# Side-chain swaps in a minibinder against an archaeal CBS domain protein

This site on an archaeal CBS domain-containing protein mixes greasy loops with charged helices. A binder has to cover the nonpolar surface without stranding those charges away from water or a partner.

The target sequence: MAKKMRAPVLLNHNMLVKEVMQTDLITAKFDTSLVDTIAILKEKGISGLVVLDNIGEFVGVVSALDIFKAVNEGDRVENLVVDDVMTPFTITIFHDASIADAALTMMENNIHRLVVTESPTSKKPVGIVTSTDLINNLI

The starting design, a 78-residue minibinder with two helices: MTRKERMIKALEELIENGYARREKRLKRLEEWQEMADEDDEEYLKGLKFFEEIYSSEAEALKLQVAAQRKDIEELKKQ

Predicted complex (target, then binder):
């Protein structure tokens, strides 16, 4: 019988998400033009950014893929804002969760980044963590 | 689909996915416990680590869902 699962020993790094997360968040407001959003992604060399409402609360994420889909559907980019194309909300993780928890969450949901918050009820993002951030420290 | 409808649907999916993730984690923990060898000290340390992590997430999930349900109700009032 093949060995199906090694015990949780492989995830024995006790580092927390806050120790590896990116804290210099690149954000856009939900009503930012898509043209300006593309410029931010290009200038910063990133594939997505956190979307905030008027009081700085997290309302979604927008990725290059979201933008590509809108363009492919024939919409005029000049007429669109982030809110038209973003993914509303996404799975978050608490800053004091372990990096093992973050890795499991990414795998379980087939995603490679998580917005980081300070508590279950907080809507203010404090960071973003990616699979690249995790793998450097996971073992 | 309207903006309100998209936001509500996304929040409803987050709630459903949160419960599903919890259920999968509890099943995985049970499988690890079943495989435990009392003489494998390293395995038992790892098992205890995840028992503590997964036991604490129940309250966080409850709070998260309550906040998400409140957001859904607020969107419905708009």
């Amino acid at each position: 019988m093949a060995k199906k699962m090694r015990a949780p020993v492989l995830l024995n790094h006790n580092m927390l998400v806050k120790e590896v997360m990116q804290t210099d968040l690149i954000t856009a407001k939900f009503d930012t033009s898509l043209v300006d959003t593309i410029a931010i992604l290009k200038e910063k060399g990133i594939s997505g950014l956190v979307v905030l409402d008027n009081i700085g609360e997290f309302v979604g994420v927008v990725s290059a893929l979201d933008i590509f889909k809108a363009v492919n559907e024939g919409d005029r980019v000049e007429n669109l804002v982030v809110d038209d194309v973003m993914t509303p909300f996404t799975i978050t993780i608490f800053h004091d969760a372990s990096i093992a928890d973050a890795a499991l969450t990414m795998m379980e949901n087939n995603i490679h980044r998580l917005v980081v918050t300070e508590s279950p009820t907080s809507k203010k993002p404090v960071g973003i963590v990616t699979s690249t951030d995790l793998i450097n420290n996971l073992i | 689909m309207t903006r309100k409808e998209r936001m509500i649907k996304a929040l409803e999916e987050l709630i459903e996915n949160g419960y599903a993730r919890r259920e999968k984690r509890l099943k995985r923990l049970e499988e690890w416990q079943e495989m435990a060898d009392e003489d494998d000290e390293e395995y038992l340390k790892g098992l205890k680590f995840f028992e503590e992590i997964y036991s604490s997430e129940a309250e966080a999930l409850k709070l998260q869902v309550a906040a998400q349900r409140k957001d859904i109700e607020e969107l419905k009032k708009q």

All structures and outcomes here are computed, and none has been checked by experiment. Each variant is built on and compared with the reference, the best design so far. Residues belong to the binder unless marked as the target's.

## Leu14→Arg and Leu63→Thr

What do Leu14→Arg and Leu63→Thr do to the starting design?

Predicted affinity decreases sharply. In the reference, Leu14 in helix 1 rests on target Phe89, Thr90 and Ile91, while Leu63 in helix 2 meets target Pro120. The variant cannot be placed reliably, perhaps because both nonpolar contacts receive more polar side chains.

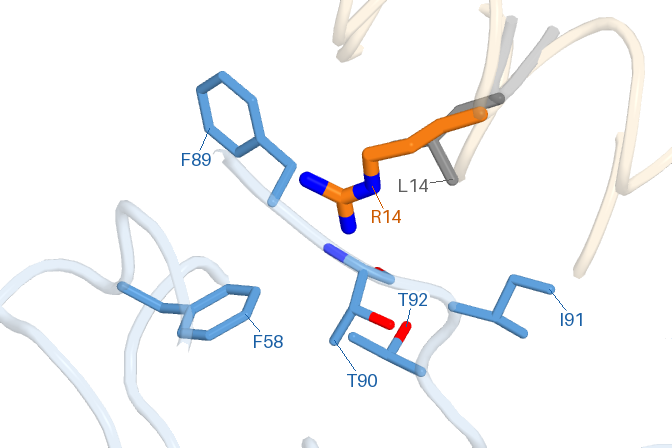
Leu14→Arg overlaid on the reference pose near target Phe89 and Ile91, with the old side chain gray, the new one orange and target residues blue. Each close-up shows one of several predicted models, with close polar atoms joined by dashes; the text follows the consensus of the predictions, so the two can differ.

## Arg6→Tyr and Gly46→Leu

How does Arg6→Tyr fare with Gly46→Leu?

The modelled interaction gets far weaker, leaving the binder's position uncertain. Arg6 in helix 1 normally hydrogen-bonds to the backbone of target Asp83, and Gly46 in helix 2 grazes target Pro8 and Val9. Either swap could be responsible.

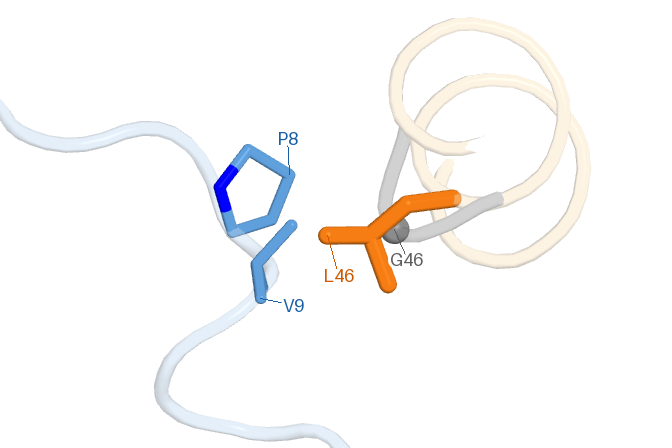
Gly46→Leu overlaid on the reference pose beside target Pro8 and Val9.

## Leu14→Met and Glu31→Ser

What follows from Leu14→Met and Glu31→Ser in helix 1?

The pair is predicted to be very harmful, and no dependable complex emerges. Glu31 has no lasting target contact, so suspicion falls on flexible methionine replacing branched leucine, although serine may also destabilize the helix.

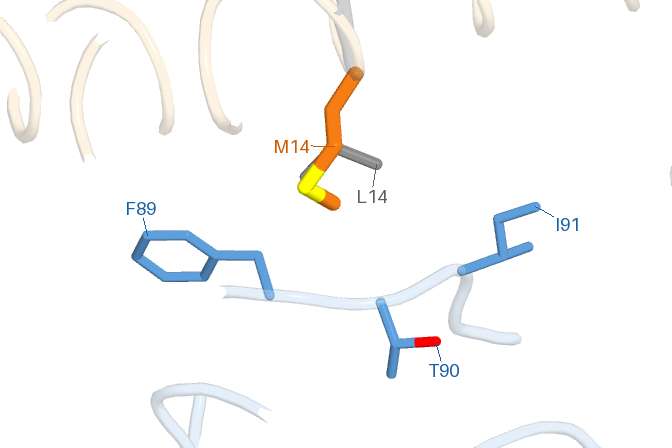
Leu14→Met beside target Phe89, Thr90 and Ile91.

## Leu11→Phe and Arg25→Asn

How does the design respond to Leu11→Phe and Arg25→Asn in helix 1?

The modelled interface deteriorates severely and its geometry becomes uncertain. In the reference, Leu11 touches target Phe89, while Arg25 forms salt bridges with target Asp101 and Glu108. Short, neutral asparagine cannot replace those bridges, and phenylalanine may crowd its neighbors.

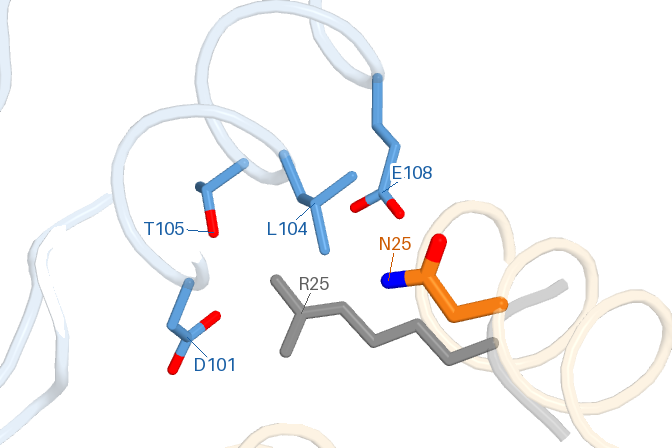
Arg25→Asn overlaid on the reference pose near target Asp101 and Glu108.

## Met7→Phe and Ala10→Phe

What happens when Met7→Phe and Ala10→Phe add rings to helix 1?

This variant is expected to be a much weaker binder and finds no convincing placement. Met7 normally lies against target Met86, Pro88 and Phe89. Ala10 meets the same proline, where a ring may not fit.

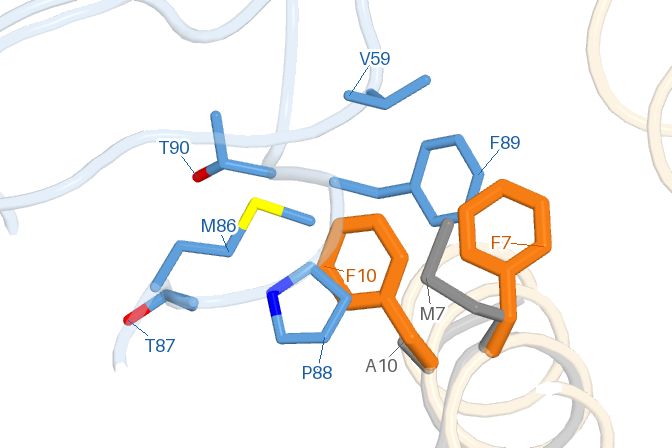
Met7→Phe and Ala10→Phe overlaid on the reference pose near target Met86, Pro88 and Phe89.

## Arg3→Asn and Ala10→Thr

Where do Arg3→Asn and Ala10→Thr lead?

Predicted affinity falls steeply, with no trustworthy structure to inspect. Asparagine removes the charge that pairs Arg3, early in helix 1, with target Asp83. Branched threonine may also sit poorly against target Pro88.

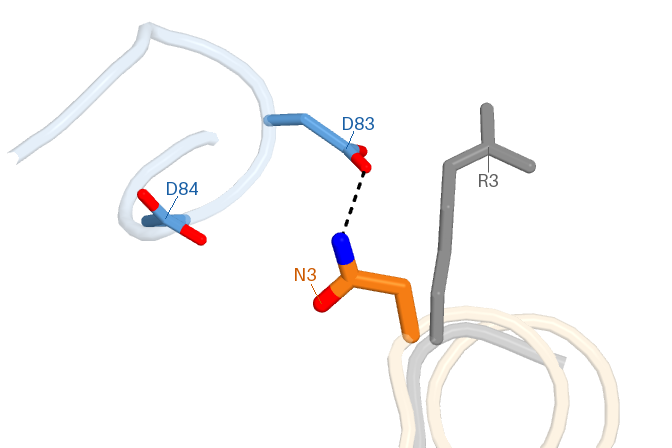
Arg3→Asn beside target Asp83 and Asp84.

## Met7→Trp and Arg28→Ile

What comes of Met7→Trp with Arg28→Ile in helix 1?

Predicted affinity increases greatly, and this variant becomes the reference. Trp7 retains contact with target Met86 and Phe89, reaches target Phe30 and Val59, and hydrogen-bonds to target Asp83. Ile28 gives up a salt bridge to target Glu108, while Arg3 trades its bridge for contact with target Phe30. Tryptophan's broad ring and NH donor plausibly explain the gain, though neither swap is tested alone.

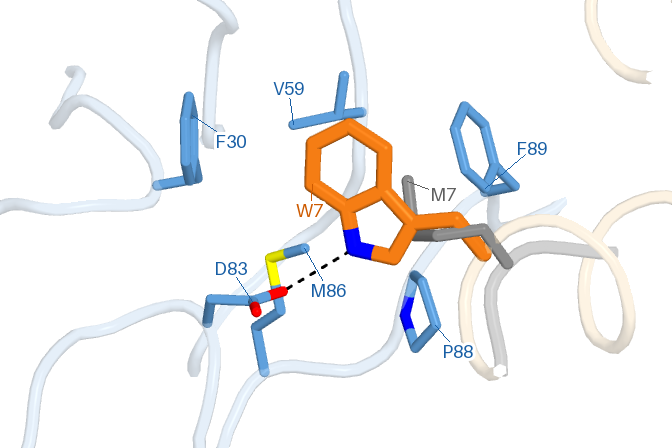
Met7→Trp among target Phe30, Val59, Asp83, Met86 and Phe89.

## Arg6→His and Arg21→Asn

How do Arg6→His and Arg21→Asn affect this new reference?

The modelled interaction gets weaker. Position 6 exchanges a salt bridge with target Asp83 for contact with target Pro88. Position 21, also in helix 1, leaves target Thr105 and Glu108 to hydrogen-bond with target Asn109. Lost charge pairing at one or both positions may be the cost.

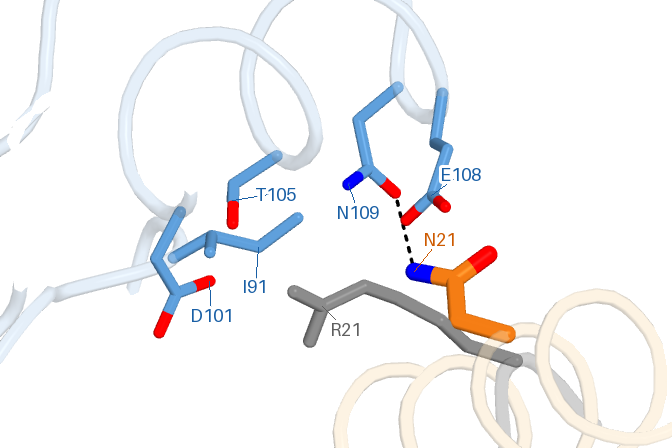
Arg21→Asn near target Thr105, Glu108 and Asn109.

## Arg25→Lys and Leu63→Ile

What is the effect of Arg25→Lys and Leu63→Ile?

They are predicted to be harmful together. Lys25 keeps the bridge to target Asp101, but both it and Arg21 lose their bridges to target Glu108. Ile63 settles against target Pro120. Arginine's wider charged group probably spans the two acids better than lysine's.

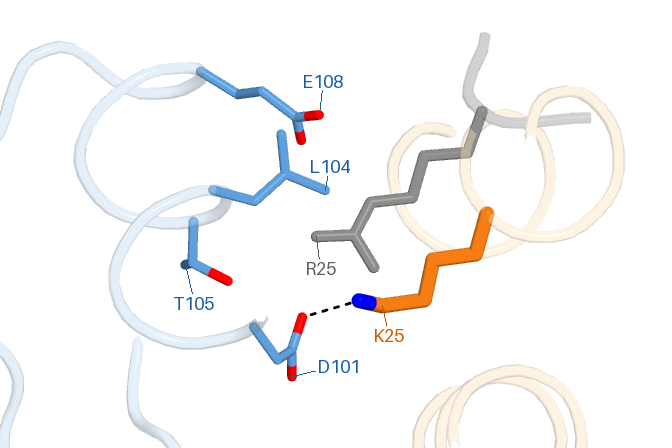
Arg25→Lys near target Asp101 and Glu108.

## Trp7→Arg and Phe50→Tyr

How do Trp7→Arg and Phe50→Tyr turn out?

The modelled interface deteriorates. Arg7 pairs with target Asp83 but abandons target Phe30, Val59 and Met86. Tyr50 in helix 2 preserves phenylalanine's contacts and adds a hydrogen bond, so lost packing at position 7 is the likelier cause.

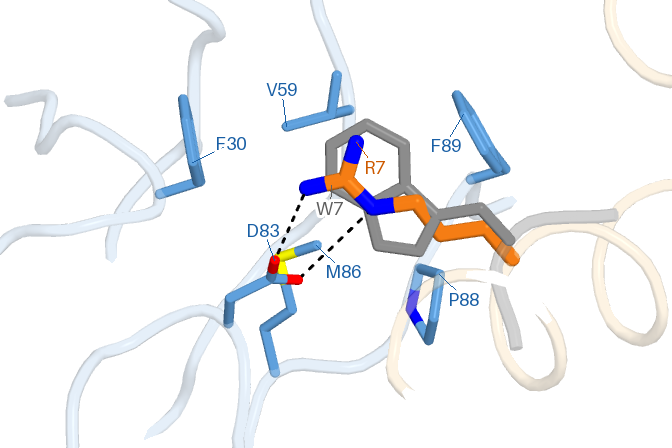
Trp7→Arg among target Phe30, Val59, Asp83 and Phe89.

## Leu14→Ile and Phe49→Val

What changes with Leu14→Ile and Phe49→Val?

Predicted affinity decreases. Position 14 shifts from target Ile91 to target Phe89. Phe49 in helix 2 covers target Leu10, His13 and Ala100, whereas valine reaches only the histidine. Reduced coverage may matter, and both new residues are less comfortable in helices.

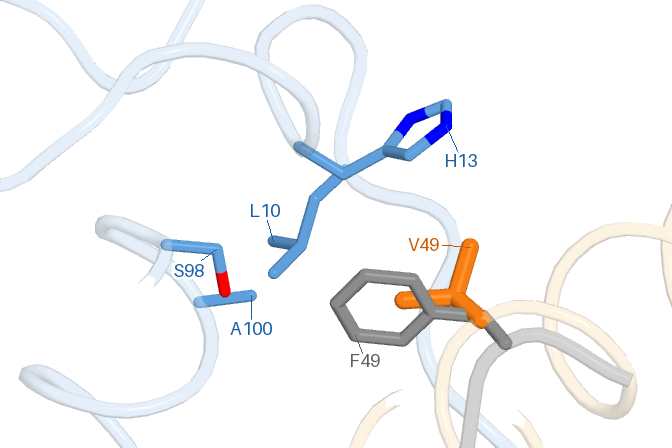
Phe49→Val near target Leu10, His13 and Ala100.

## Arg6→Val and Glu42→Gln

How does a variant with Arg6→Val and Glu42→Gln compare?

It is expected to be a far weaker binder, with no well-defined docking. Glu42 has no persistent target partner, which points toward the loss of Arg6's bridge to target Asp83.

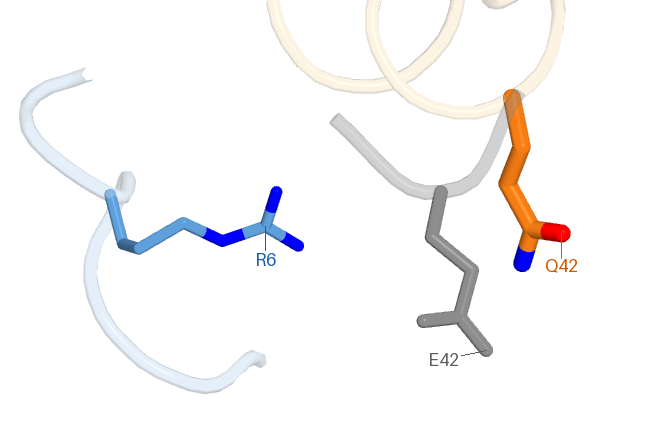
Glu42→Gln overlaid on the reference pose near the target's Arg6.

## Arg21→Met and Met35→Ala

What results from Arg21→Met and Met35→Ala in helix 1?

Predicted affinity is about unchanged, and the reference stays. Met21 only brushes target Thr105 and Glu108, and Ala35 loses contact with target Lys4. New contacts, including Asn17 with target Asn109, may compensate. Arg21 thus looks replaceable, casting more suspicion on the earlier Arg6→His.

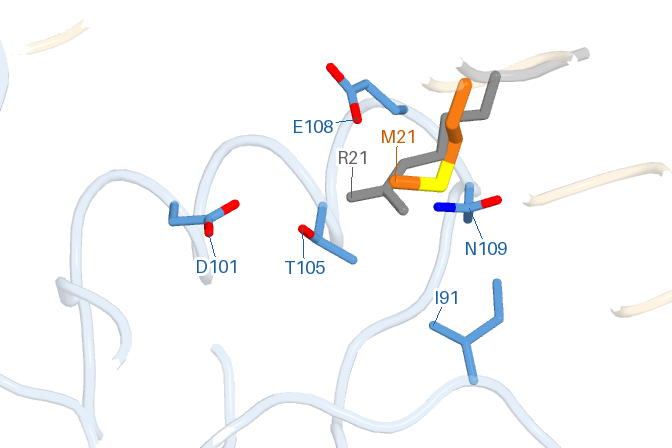
Arg21→Met near target Thr105, Glu108 and Asn109.

## Arg6→Tyr and Leu63→Ser

What if Arg6→Tyr comes with Leu63→Ser?

The modelled interaction gets much weaker, and no reliable arrangement appears. Leu63 only skims target Thr121 in this reference, while Arg6 pairs with target Asp83, so losing arginine again seems the larger problem.

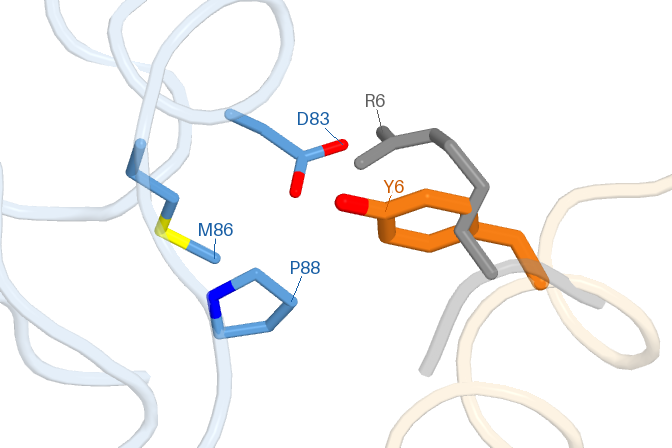
Arg6→Tyr overlaid on the reference pose near target Asp83, Met86 and Pro88.

## Arg3→Glu and Leu11→Ile

Which way do Arg3→Glu and Leu11→Ile move the design?

Predicted affinity drops heavily, and the complex is poorly defined. Arg3 lies against target Phe30 and Asp83, so glutamate there probably meets charge repulsion. Isoleucine may also disturb the fit against target Phe89.

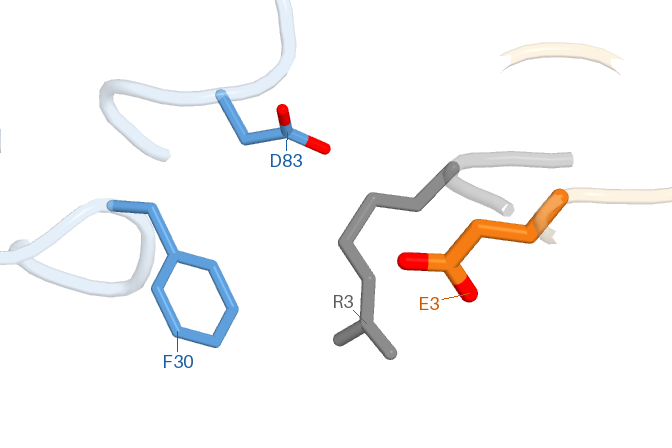
Arg3→Glu overlaid on the reference pose beside target Phe30 and Asp83.

## Gly46→Leu and Ile53→Met

What do Gly46→Leu and Ile53→Met do in helix 2?

The modelled interface improves, and both swaps enter the reference. Leu46 reaches target Ala7 and Val9, where glycine makes no stable contact. Met53 lies against target Asp101, which isoleucine merely grazes. Both may fill unused space, and leucine also suits helices better than glycine. The earlier setback involving Gly46→Leu therefore probably owes more to Arg6→Tyr.

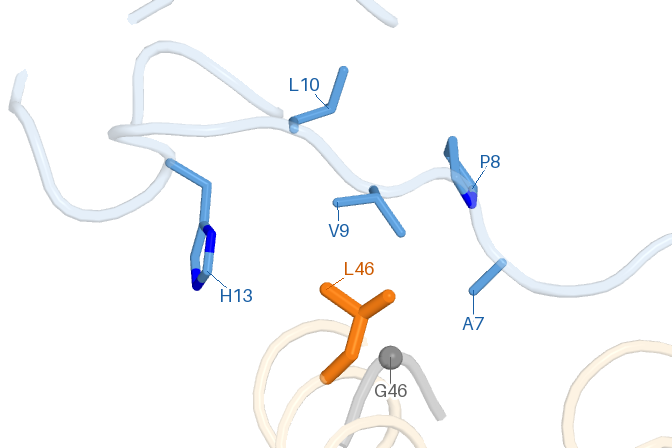
Gly46→Leu beside target Ala7, Pro8 and Val9.

## Arg22→His and Trp32→Met

How do Arg22→His and Trp32→Met in helix 1 fare?

The combination is predicted to be harmful. Trp32 covers the target's Arg6, Ala7 and Pro8, while methionine keeps no hold on that loop. Position 22 has no consistent target contact either way, so the missing ring is the likelier explanation.

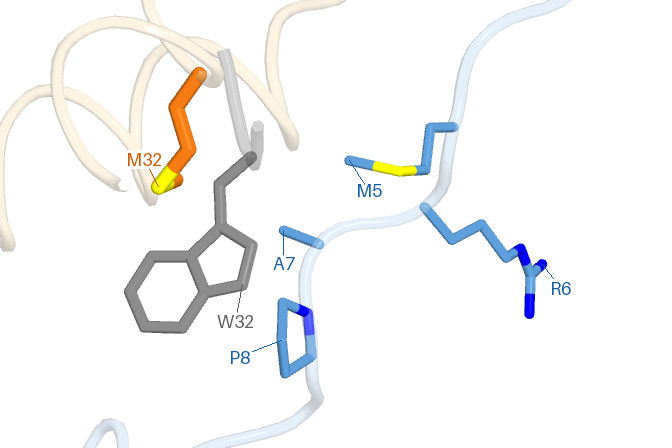
Trp32→Met beside the target's Arg6, Ala7 and Pro8.

## Arg25→Gln and Asp71→Lys

What happens with Arg25→Gln and Asp71→Lys?

The modelled interface deteriorates drastically, leaving no credible placement. Glutamine lacks the charge to pair with target Asp101 and Glu108. Asp71 in helix 2 bridges to target Lys123, which lysine would probably repel. Either loss could dominate.

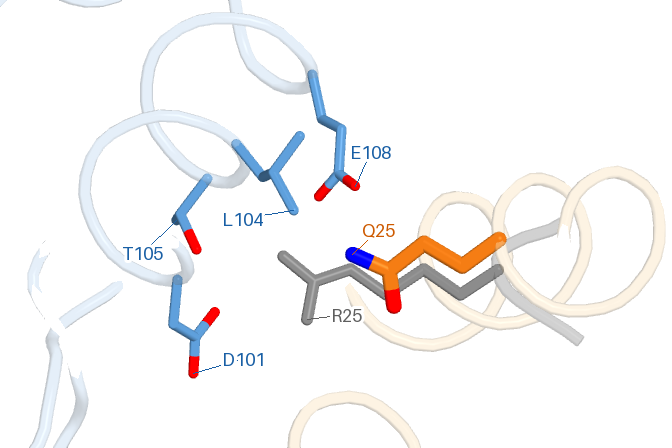
Arg25→Gln overlaid on the reference pose near target Asp101 and Glu108.

## Met35→Ala and Phe50→Tyr

How does Met35→Ala combine with Phe50→Tyr?

The pair is predicted to be harmless but brings no clear gain, so the reference stays. Ala35 loses contact with the target's Arg6. Tyr50 still meets target Ala7, Pro8 and Leu104, and hydrogen-bonds to that proline's backbone. This tolerance supports blaming Trp7→Arg for the earlier decline involving Phe50→Tyr.

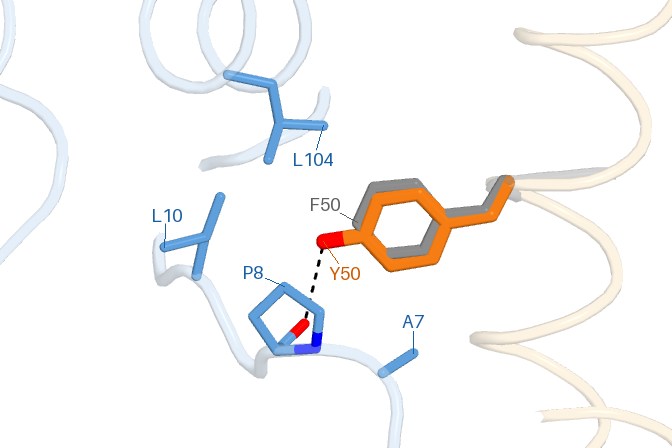
Phe50→Tyr near target Ala7, Pro8 and Leu104.

## The design with Met7→Trp, Arg28→Ile, Gly46→Leu and Ile53→Met

The best design overall carries these four swaps and is expected to be a much stronger binder than the start.

Its sequence: MTRKERWIKALEELIENGYARREKRLKILEEWQEMADEDDEEYLKLLKFFEEMYSSEAEALKLQVAAQRKDIEELKKQ

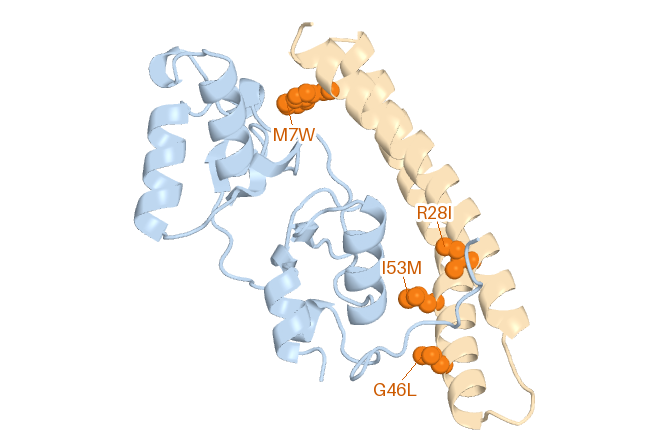
The whole final complex, with the target pale blue, the binder pale orange and the changed side chains as orange spheres.

## What this target wants from a binder

Because the swaps come in pairs, preferences at single positions are inferences. In helix 1, the predictions favor tryptophan at position 7, covering nonpolar surface while hydrogen-bonding to target Asp83, with Arg3 and Arg6 beside that acid. They favor a small residue at 10 and leucines at 11 and 14 along the target loop from Pro88 to Ile91, and Arg25 spanning target Asp101 and Glu108.

Around the target's N-terminal loop, they favor bulky groups: Trp32, Leu46, Phe49 and either phenylalanine or tyrosine at 50. Further along helix 2, Met53 adds packing and Asp71 complements target Lys123. Positions 21, 28 and 35 appear more forgiving.

The predictions argue against replacing the arginines at 3, 6 and 25, placing like charges together, shrinking the aromatic contacts, or assuming that a similar side chain will fit equally well.